The target was a YdhG-like domain-containing protein from Actinomycetota. Its site spanned several strands, their neighboring loops and a few helix residues, and the binder was a nanobody (VHH).

Target sequence: MPRTVIDDYLDTVAPVPRATLEKLRQDLHSLLPGVEECISYGLPAFRHDGVVLAAFAAGKQFCSYYPMSGSVLSRIPEAERFEQTKGSLHFDHDRPLPKALVKKMVNERRRIELEKRAKRVKK

Starting nanobody: QVQLQESGGGLVQAGGSLRLSCAASGSTSNIEITDWDRQAPGKQRELVATIMKDGNIFYADSVKGRFTISRDNAKNTVYLQMNSLKPEDTAVYYCNAAVFNDDDDLEQYWGQGTQVTVSS

Predicted complex (target, then binder):
């Protein structure tokens, strides 16, 4: 498989969070067939149909999932048990996010984008 | 609306140090991402360092180990400490911020830039 910018990023990450983020990377590809890996705002990110739908990072104390919209996390009750900001959801270096939660975050982000596309089509 | 003002640029000899500041005003609580970018004459603008609201930090390979990004939330200011400066670090340095707008979409705001010149 061709090497991407996300492989370059993950090579810089310590082994435990690297494995955790690799699991998340694999889940995102499963949930978004044909998704493109890229860098957005300095973050390893995932673009689908021209729109960045997710990004992630490993920090010193925790890993972060970035839904790339301030409206996603507040709409997902299952996210409430995680430390978070409006734009980031935090998880332990050794504790991958459940795929079901990743699916809900991706789907909500995509729903928001589809609503915006419907509005833009009128003009 | 967010306004950004860079400061701290100047002329310095190779091996020297400078500290850049990016002071933010306006709706600063909505800032999610602050970047330092730079643009040398005749080159494309490039990312130098990033600090996320949640504290995650990223550096370009060319500055890793020499530059440090940090934030003072009380002053709404992000800093770039630049050590072991080289002539190839000569550029205009720009601060930019990605901010959630009223629709919770990210929008970017840029400062006017500050010149850094490193003499050999």
């Amino acid at each position: 498989m061709p090497r991407t910018v996300i492989d370059d990023y993950l090579d810089t990450v310590a082994p435990v969070p690297r494995a955790t983020l690799e699991k998340l990377r694999q889940d995102l590809h499963s949930l978004l067939p044909g998704v493109e890996e890229c860098i957005s705002y300095g973050l390893p990110a995932f673009r689908h149909d021209g729109v960045v739908l997710a990004a992630f990072a490993a920090g010193k104390q925790f890993c972060s999932y970035y839904p790339m919209s301030g409206s996603v996390l507040s709409r997902i009750p299952e996210a409430e048990r995680f430390e978070q900001t409006k734009g980031s959801l935090h998880f332990d270096h050794d504790r991958p996010l459940p795929k079901a939660l990743v699916k809900k975050m991706v789907n909500e982000r995509r729903r928001i984008e589809l609503e915006k596309r419907a509005k833009r089509v009128k003009k | 609306q967010v306004q950004l003002q860079e400061s701290g640029g100047g002329l310095v000899q190779a091996g020297g140090s400078l500290r850049l500041s990016c002071a933010a005003s306006g709706s600063t609580s909505n800032i999610e991402i602050t970047d330092w970018d730079r643009q040398a004459p005749g080159k494309q603008r490039e990312l130098v360092a990033t600090i996320m609201k949640d504290g995650n930090i990223f550096y370009a390979d060319s500055v890793k180990g020499r530059f440090t990004i940090s934030r003072d939330n009380a002053k709404n200011t992000v800093y770039l400490q630049m050590n072991s400066l080289k002539p190839e670090d000569t550029a205009v340095y720009y601060c930019n911020a990605a901010v959630f707008n009223d629709d919770d979409d990210l929008e970017q705001y840029w400062g006017q830039g500050t010149q850094v010149t490193v003499s050999s």

All structures and changes in binding came from computation, not measurement. Residues were numbered sequentially along each chain, not by an antibody scheme.

In the starting design, the first reference, the nanobody's CDR2 lay against target Leu43, Ser64, Tyr66 and His90. CDR3 reached target Gly70, Lys86 and Lys116, while binder Ile33, Ala98, Leu106 and Gln108 gathered around target Tyr41.

Trial 1 made the CDR2 substitution D54F, and predicted binding was greatly reduced. Binder Asp54 had hydrogen-bonded to target Ser64 and Tyr66 while resting against Phe62, Tyr66, Ser88 and His90. The variant could not be placed reliably, perhaps because a bulky ring with no hydrogen-bonding groups did not suit this polar spot.

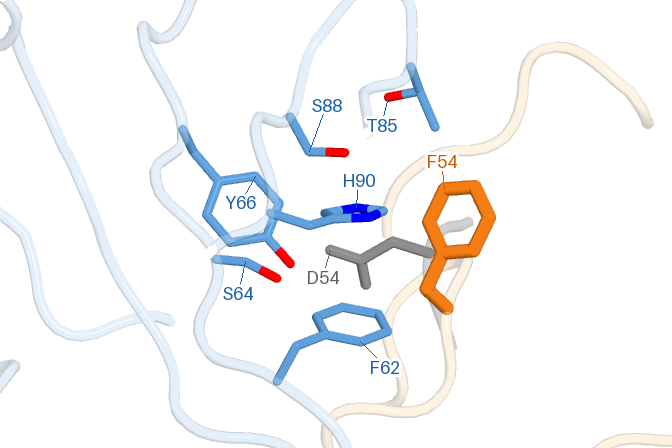
D54F beside target Ser64, Tyr66 and His90, with the old side chain gray, the new one orange and target residues blue. Here and below, any dashes link polar atoms that lie close in one sampled model; the text counts only contacts that most of the models share.

In trial 2, D54N was computed to be unfavorable. Asparagine kept the hydrogen bond to target Ser64 and added bonds to Ser88 and His90, but lost contact with Tyr66 and Phe62. Binder Asn56 also lost its bond to target Gly59, while the backbone of binder Asp103 gained one to target Lys116. Replacing a charged acceptor with a neutral amide apparently rearranged the network.

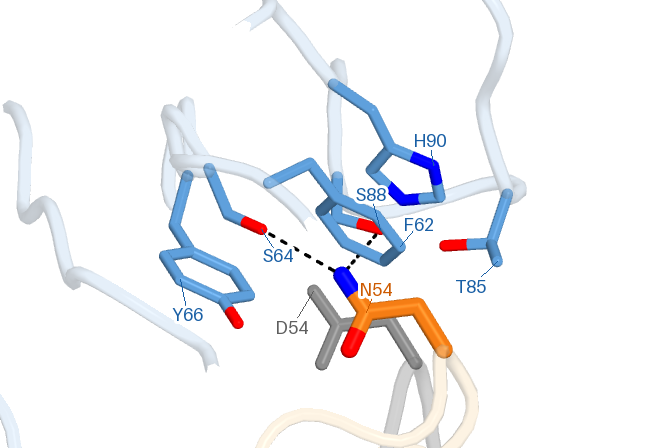
D54N with target Ser64, Tyr66, Ser88 and His90.

Trial 3, N56Q in CDR2, improved predicted binding. Like asparagine, glutamine touched target Ala57 and hydrogen-bonded to Ser64 and the Gly59 backbone. It exchanged a bond to target Tyr66 for one to the Phe62 backbone and also packed against Ser64. The extra methylene probably let the amide reach both backbone sites in this loop. This variant became the reference.

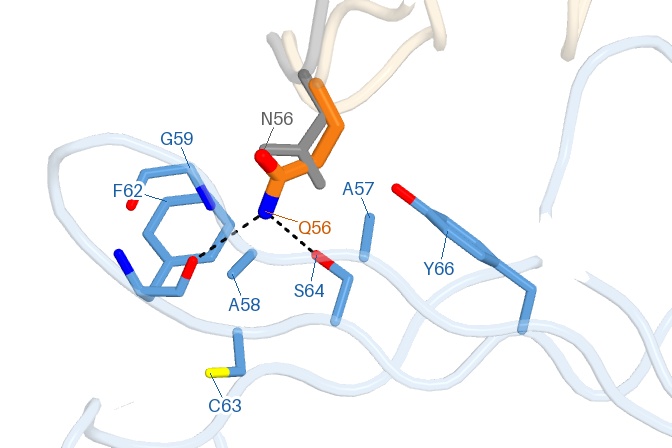
N56Q with target Ala57, Gly59, Phe62, Ser64 and Tyr66.

Predicted binding was essentially unchanged by D103M in trial 4, so the substitution was not kept. Asp103 in CDR3 had bonded to target Lys116 through its backbone, whereas methionine only grazed that lysine. Binder Ala98 and Asp105 also lost some packing, at no evident cost. The side chain at 103 seemed to contribute little.

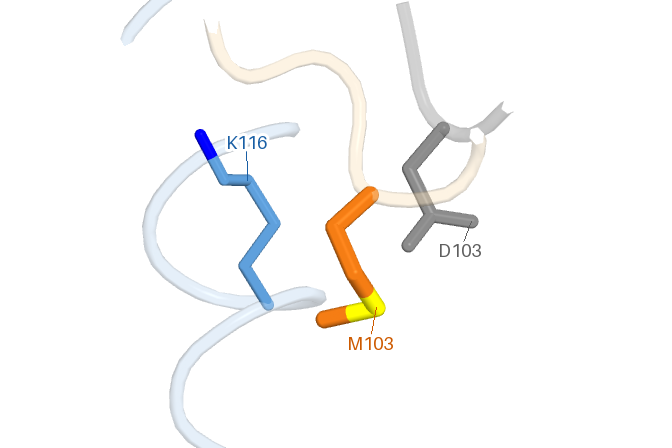
D103M beside target Lys116.

Trial 5 shortened a CDR1 side chain with E32D, which reduced predicted binding. Glutamate had only brushed target Thr85, Gly87 and Ser88, and aspartate made no lasting contact. Packing was also lost between binder Phe100 and target Gly70, and between binder Asp105 and target Lys116, so the cost may have been indirect.

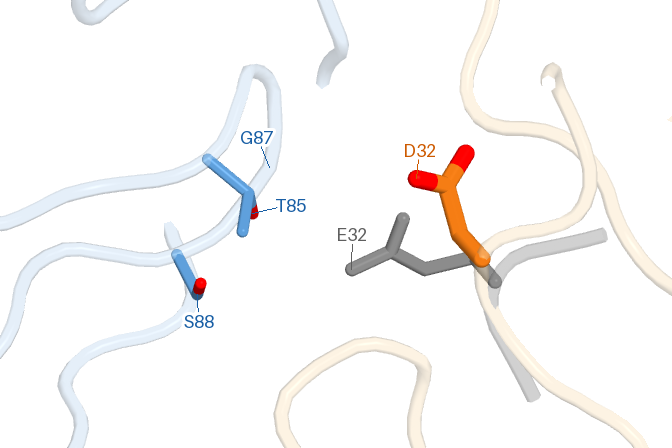
E32D with target Thr85, Gly87 and Ser88.

The CDR3 substitution D104W, in trial 6, was computed to be strongly unfavorable. Aspartate had formed a backbone-to-backbone hydrogen bond with target Gly70, a hydrogen bond with Ser71 and a salt bridge with Lys86. Tryptophan kept the backbone bond and lay against all three residues, but lost the other polar interactions. Aromatic bulk appeared to be a poor replacement for a polar partner to the lysine.

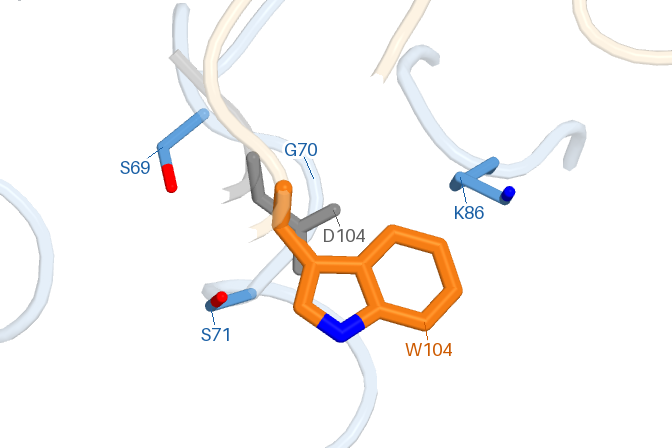
D104W with target Gly70, Ser71 and Lys86.

With D54E in trial 7, predicted binding was sharply reduced. In the reference, binder Asp54 hydrogen-bonded to target Ser64, Tyr66 and His90. Glutamate kept the first two bonds but only packed against His90, and it touched target Phe62 instead of Ser88. Since the charge was preserved, the added length was the likely problem.

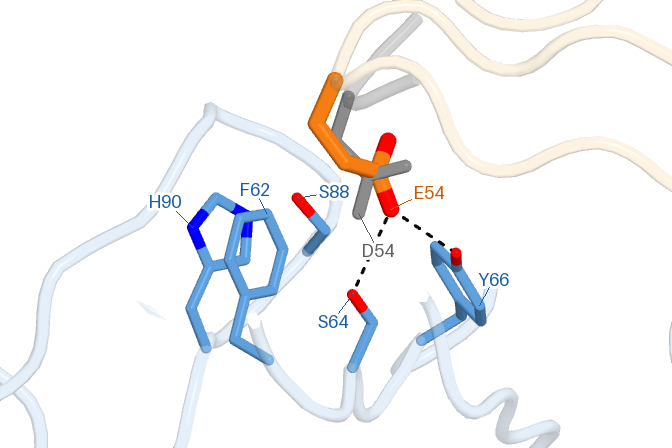
D54E with target Phe62, Ser64, Tyr66 and His90.

Trial 8 introduced D104Q, which was computed to be roughly neutral and was not carried forward. Glutamine retained the backbone bond to target Gly70, touched Ser71 without bonding to it, and replaced the Lys86 salt bridge with a hydrogen bond. Set beside the tryptophan result, this suggested that a modest polar side chain sufficed here, even without a charge.

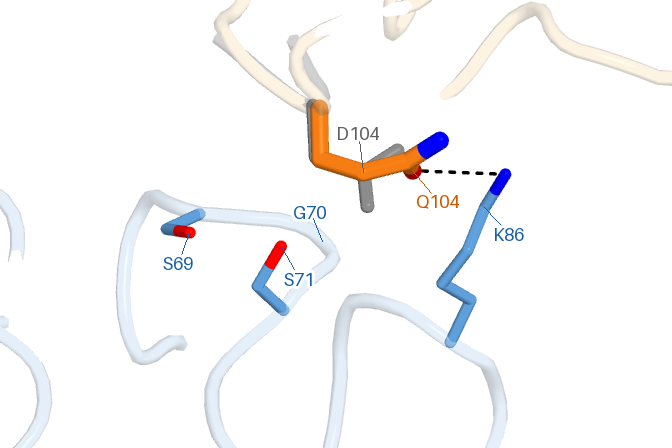
D104Q with target Gly70, Ser71 and Lys86.

In trial 9, A98P greatly reduced predicted binding. Ala98, near the start of CDR3, had rested against target Tyr41, and the variant gave no dependable model of the complex. Proline restricts the backbone and lacks an amide hydrogen, so it may have distorted the base of the loop.

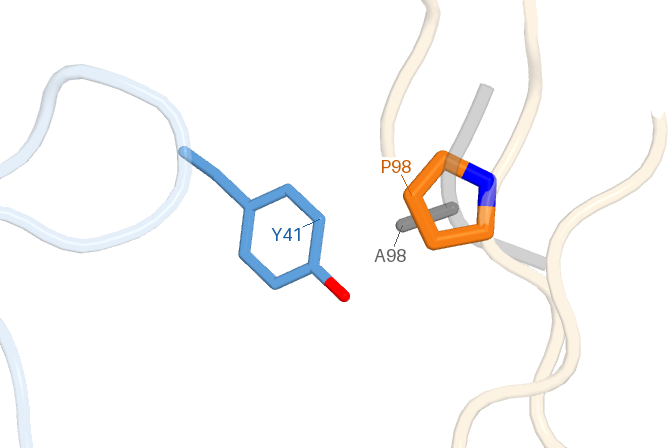
A98P beside target Tyr41.

Trial 10, M52L in CDR2, was computed to be highly unfavorable. Both side chains packed against target Leu43 and Tyr66, so their own contacts did not explain the difference. Nearby, however, binder Asp54 lost its hydrogen bond to target His90 and its contact with Ser88. Branched leucine may have seated CDR2 differently from flexible methionine.

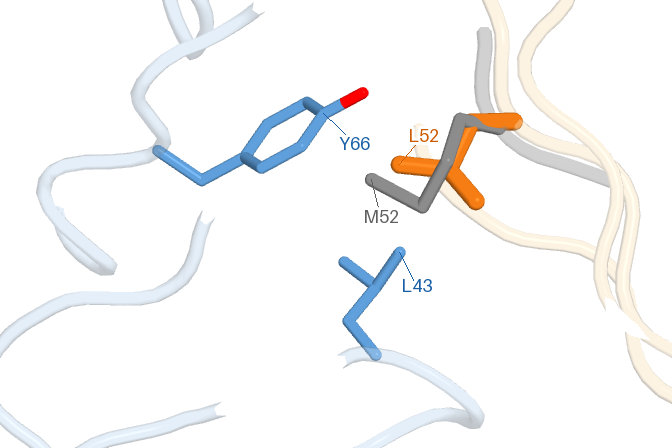
M52L with target Leu43 and Tyr66.

Predicted binding was reduced by Q56Y in trial 11. Tyrosine spread over target Leu43, Ala57, Ala58 and Gly59, but made none of glutamine's hydrogen bonds to Ser64 or the Gly59 and Phe62 backbones. The broader packing apparently did not repay the loss of those bonds.

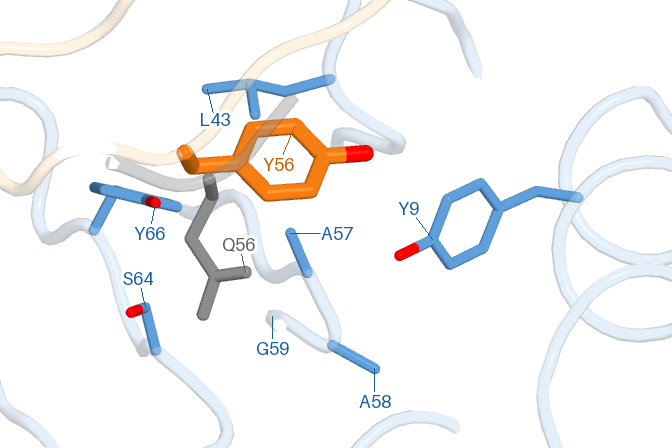
Q56Y with target Leu43, Ala57, Ala58, Gly59 and Ser64.

Trial 12 repeated D54N, now alongside binder Gln56, and predicted binding was greatly reduced. Asparagine kept the hydrogen bonds to target Ser64, Tyr66 and His90 but lost packing against Tyr66 and Ser88. Binder Gln56 traded its bond to the target Gly59 backbone for one to Tyr66. Both asparagine trials thus disturbed position 56, and the neutral amide probably also made weaker hydrogen bonds than the carboxylate.

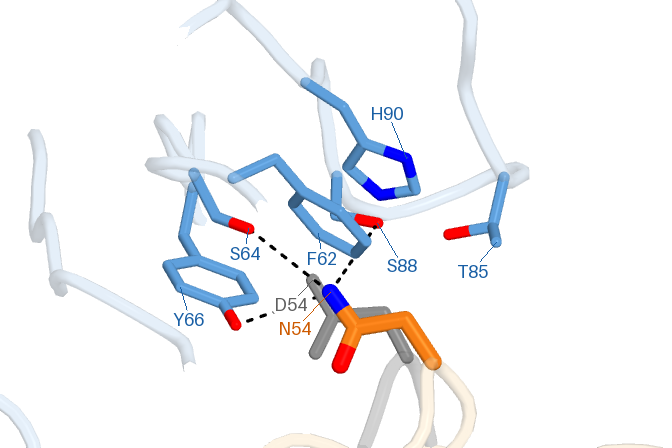
D54N with target Phe62, Ser64, Tyr66 and His90.

In trial 13, the CDR3 substitution F100V was computed to be very unfavorable. Phenylalanine had covered target Ser69, Gly70, Lys86 and Gly87, where glycines leave the backbone of two loops accessible to a flat ring. No reliable placement emerged for the variant, whose short, branched valine presumably could not span that surface.

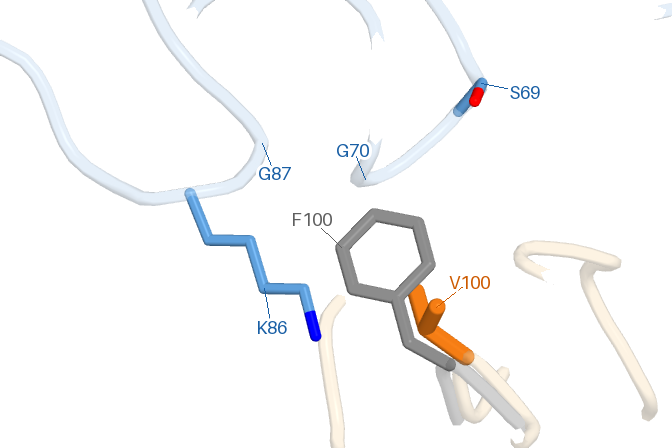
F100V laid onto the earlier design's pose, with target Ser69, Gly70, Lys86 and Gly87.

Trial 14 made the CDR1 substitution D35W, and predicted binding was greatly improved. Aspartate had scarcely reached target Tyr41 and Gly42, whereas tryptophan packed against both. Binder Leu47 now met target Ile39, and binder Thr50 touched target Gly42 and hydrogen-bonded to its backbone, although binder Gln108 lost contact with Tyr41. The indole probably filled a gap while removing a poorly paired charge. This variant, carrying N56Q and D35W, became the reference.

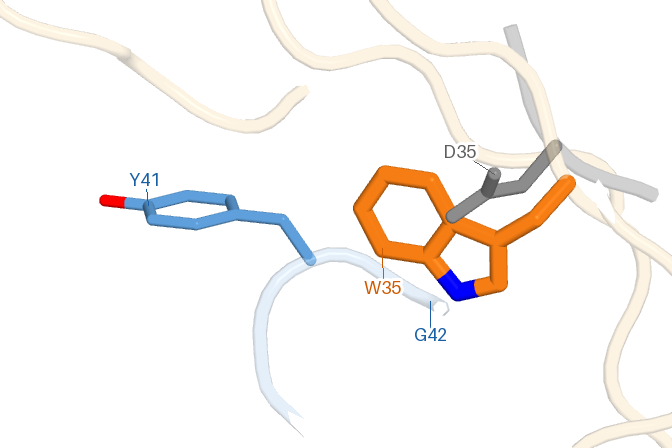
D35W with target Tyr41 and Gly42.

D54Q, in trial 15, was computed to be strongly unfavorable. Glutamine lost aspartate's hydrogen bonds to target Ser64, Tyr66 and His90 and rested against Thr85 instead. Binder Gln56 also lost its bonds to the target Gly59 and Phe62 backbones. Changing both length and charge seemed to unsettle much of the CDR2 network.

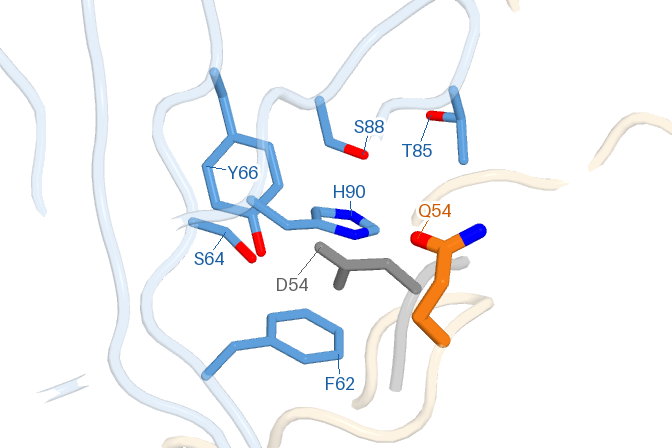
D54Q with target Ser64, Tyr66, Thr85 and His90.

In trial 16, F100K sharply reduced predicted binding. The ring's packing across the two target loops disappeared, and the new lysine sat near target Lys86, where the positive charges likely repelled each other. Binder Asp54 also lost its bond to target His90 and its packing against Tyr66.

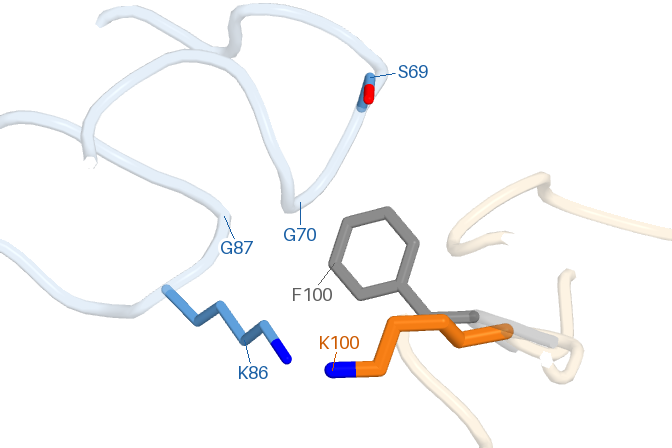
F100K with target Ser69, Gly70, Lys86 and Gly87.

Trial 17, F100N, was computed to be unfavorable. Asparagine only skimmed target Gly70, leaving the rest of phenylalanine's patch, and binder Asp104 lost its packing against target Lys86. The penalty was smaller than with lysine, consistent with losing the ring without adding repulsion.

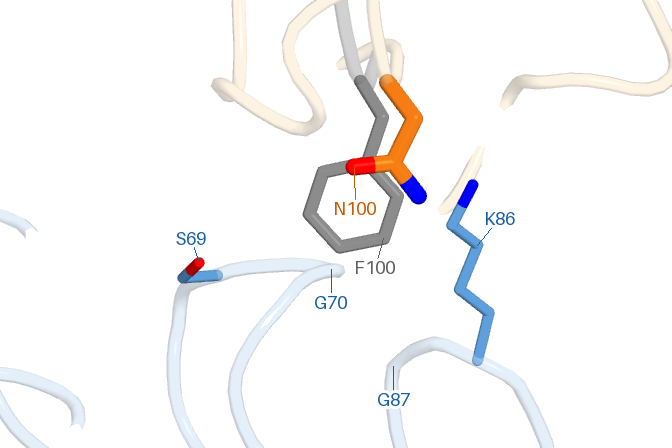
F100N with target Ser69, Gly70, Lys86 and Gly87.

The best design overall was the reference from trial 14, carrying D35W and N56Q. Its predicted binding was greatly improved over the start, and its interface was modelled with confidence.

Final nanobody: QVQLQESGGGLVQAGGSLRLSCAASGSTSNIEITWWDRQAPGKQRELVATIMKDGQIFYADSVKGRFTISRDNAKNTVYLQMNSLKPEDTAVYYCNAAVFNDDDDLEQYWGQGTQVTVSS

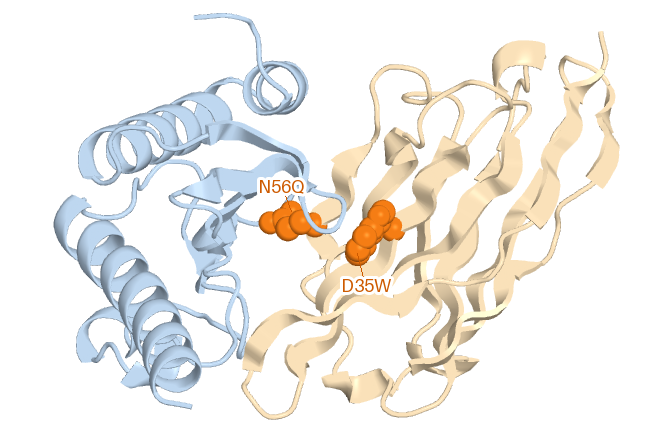
The whole final complex, with the target pale blue, the binder pale orange and the changed side chains, Trp35 and Gln56, as orange spheres.

Against this target, the predictions favored aromatic packing at two patches and a closely fitted polar network. Binder Trp35 covered target Tyr41 and Gly42, and binder Phe100 bridged the target loops bearing Gly70 and Gly87. The network called for a short carboxylate at binder position 54, facing target Ser64, Tyr66 and His90, and glutamine at 56 to reach the target's loop backbone. Methionine was preferred to leucine at binder position 52. Position 104 accepted aspartate or glutamine as a partner for target Lys86, and position 103 tolerated methionine.

The predictions disfavored every replacement tried for binder Asp54 and Phe100, including a positive charge beside target Lys86. They also argued against aromatic bulk in place of hydrogen bonds at binder positions 56 and 104, proline at 98 and a shorter acid at 32. Aromatic bulk was favored where a small side chain had barely reached the target and had no hydrogen bonds with it to lose.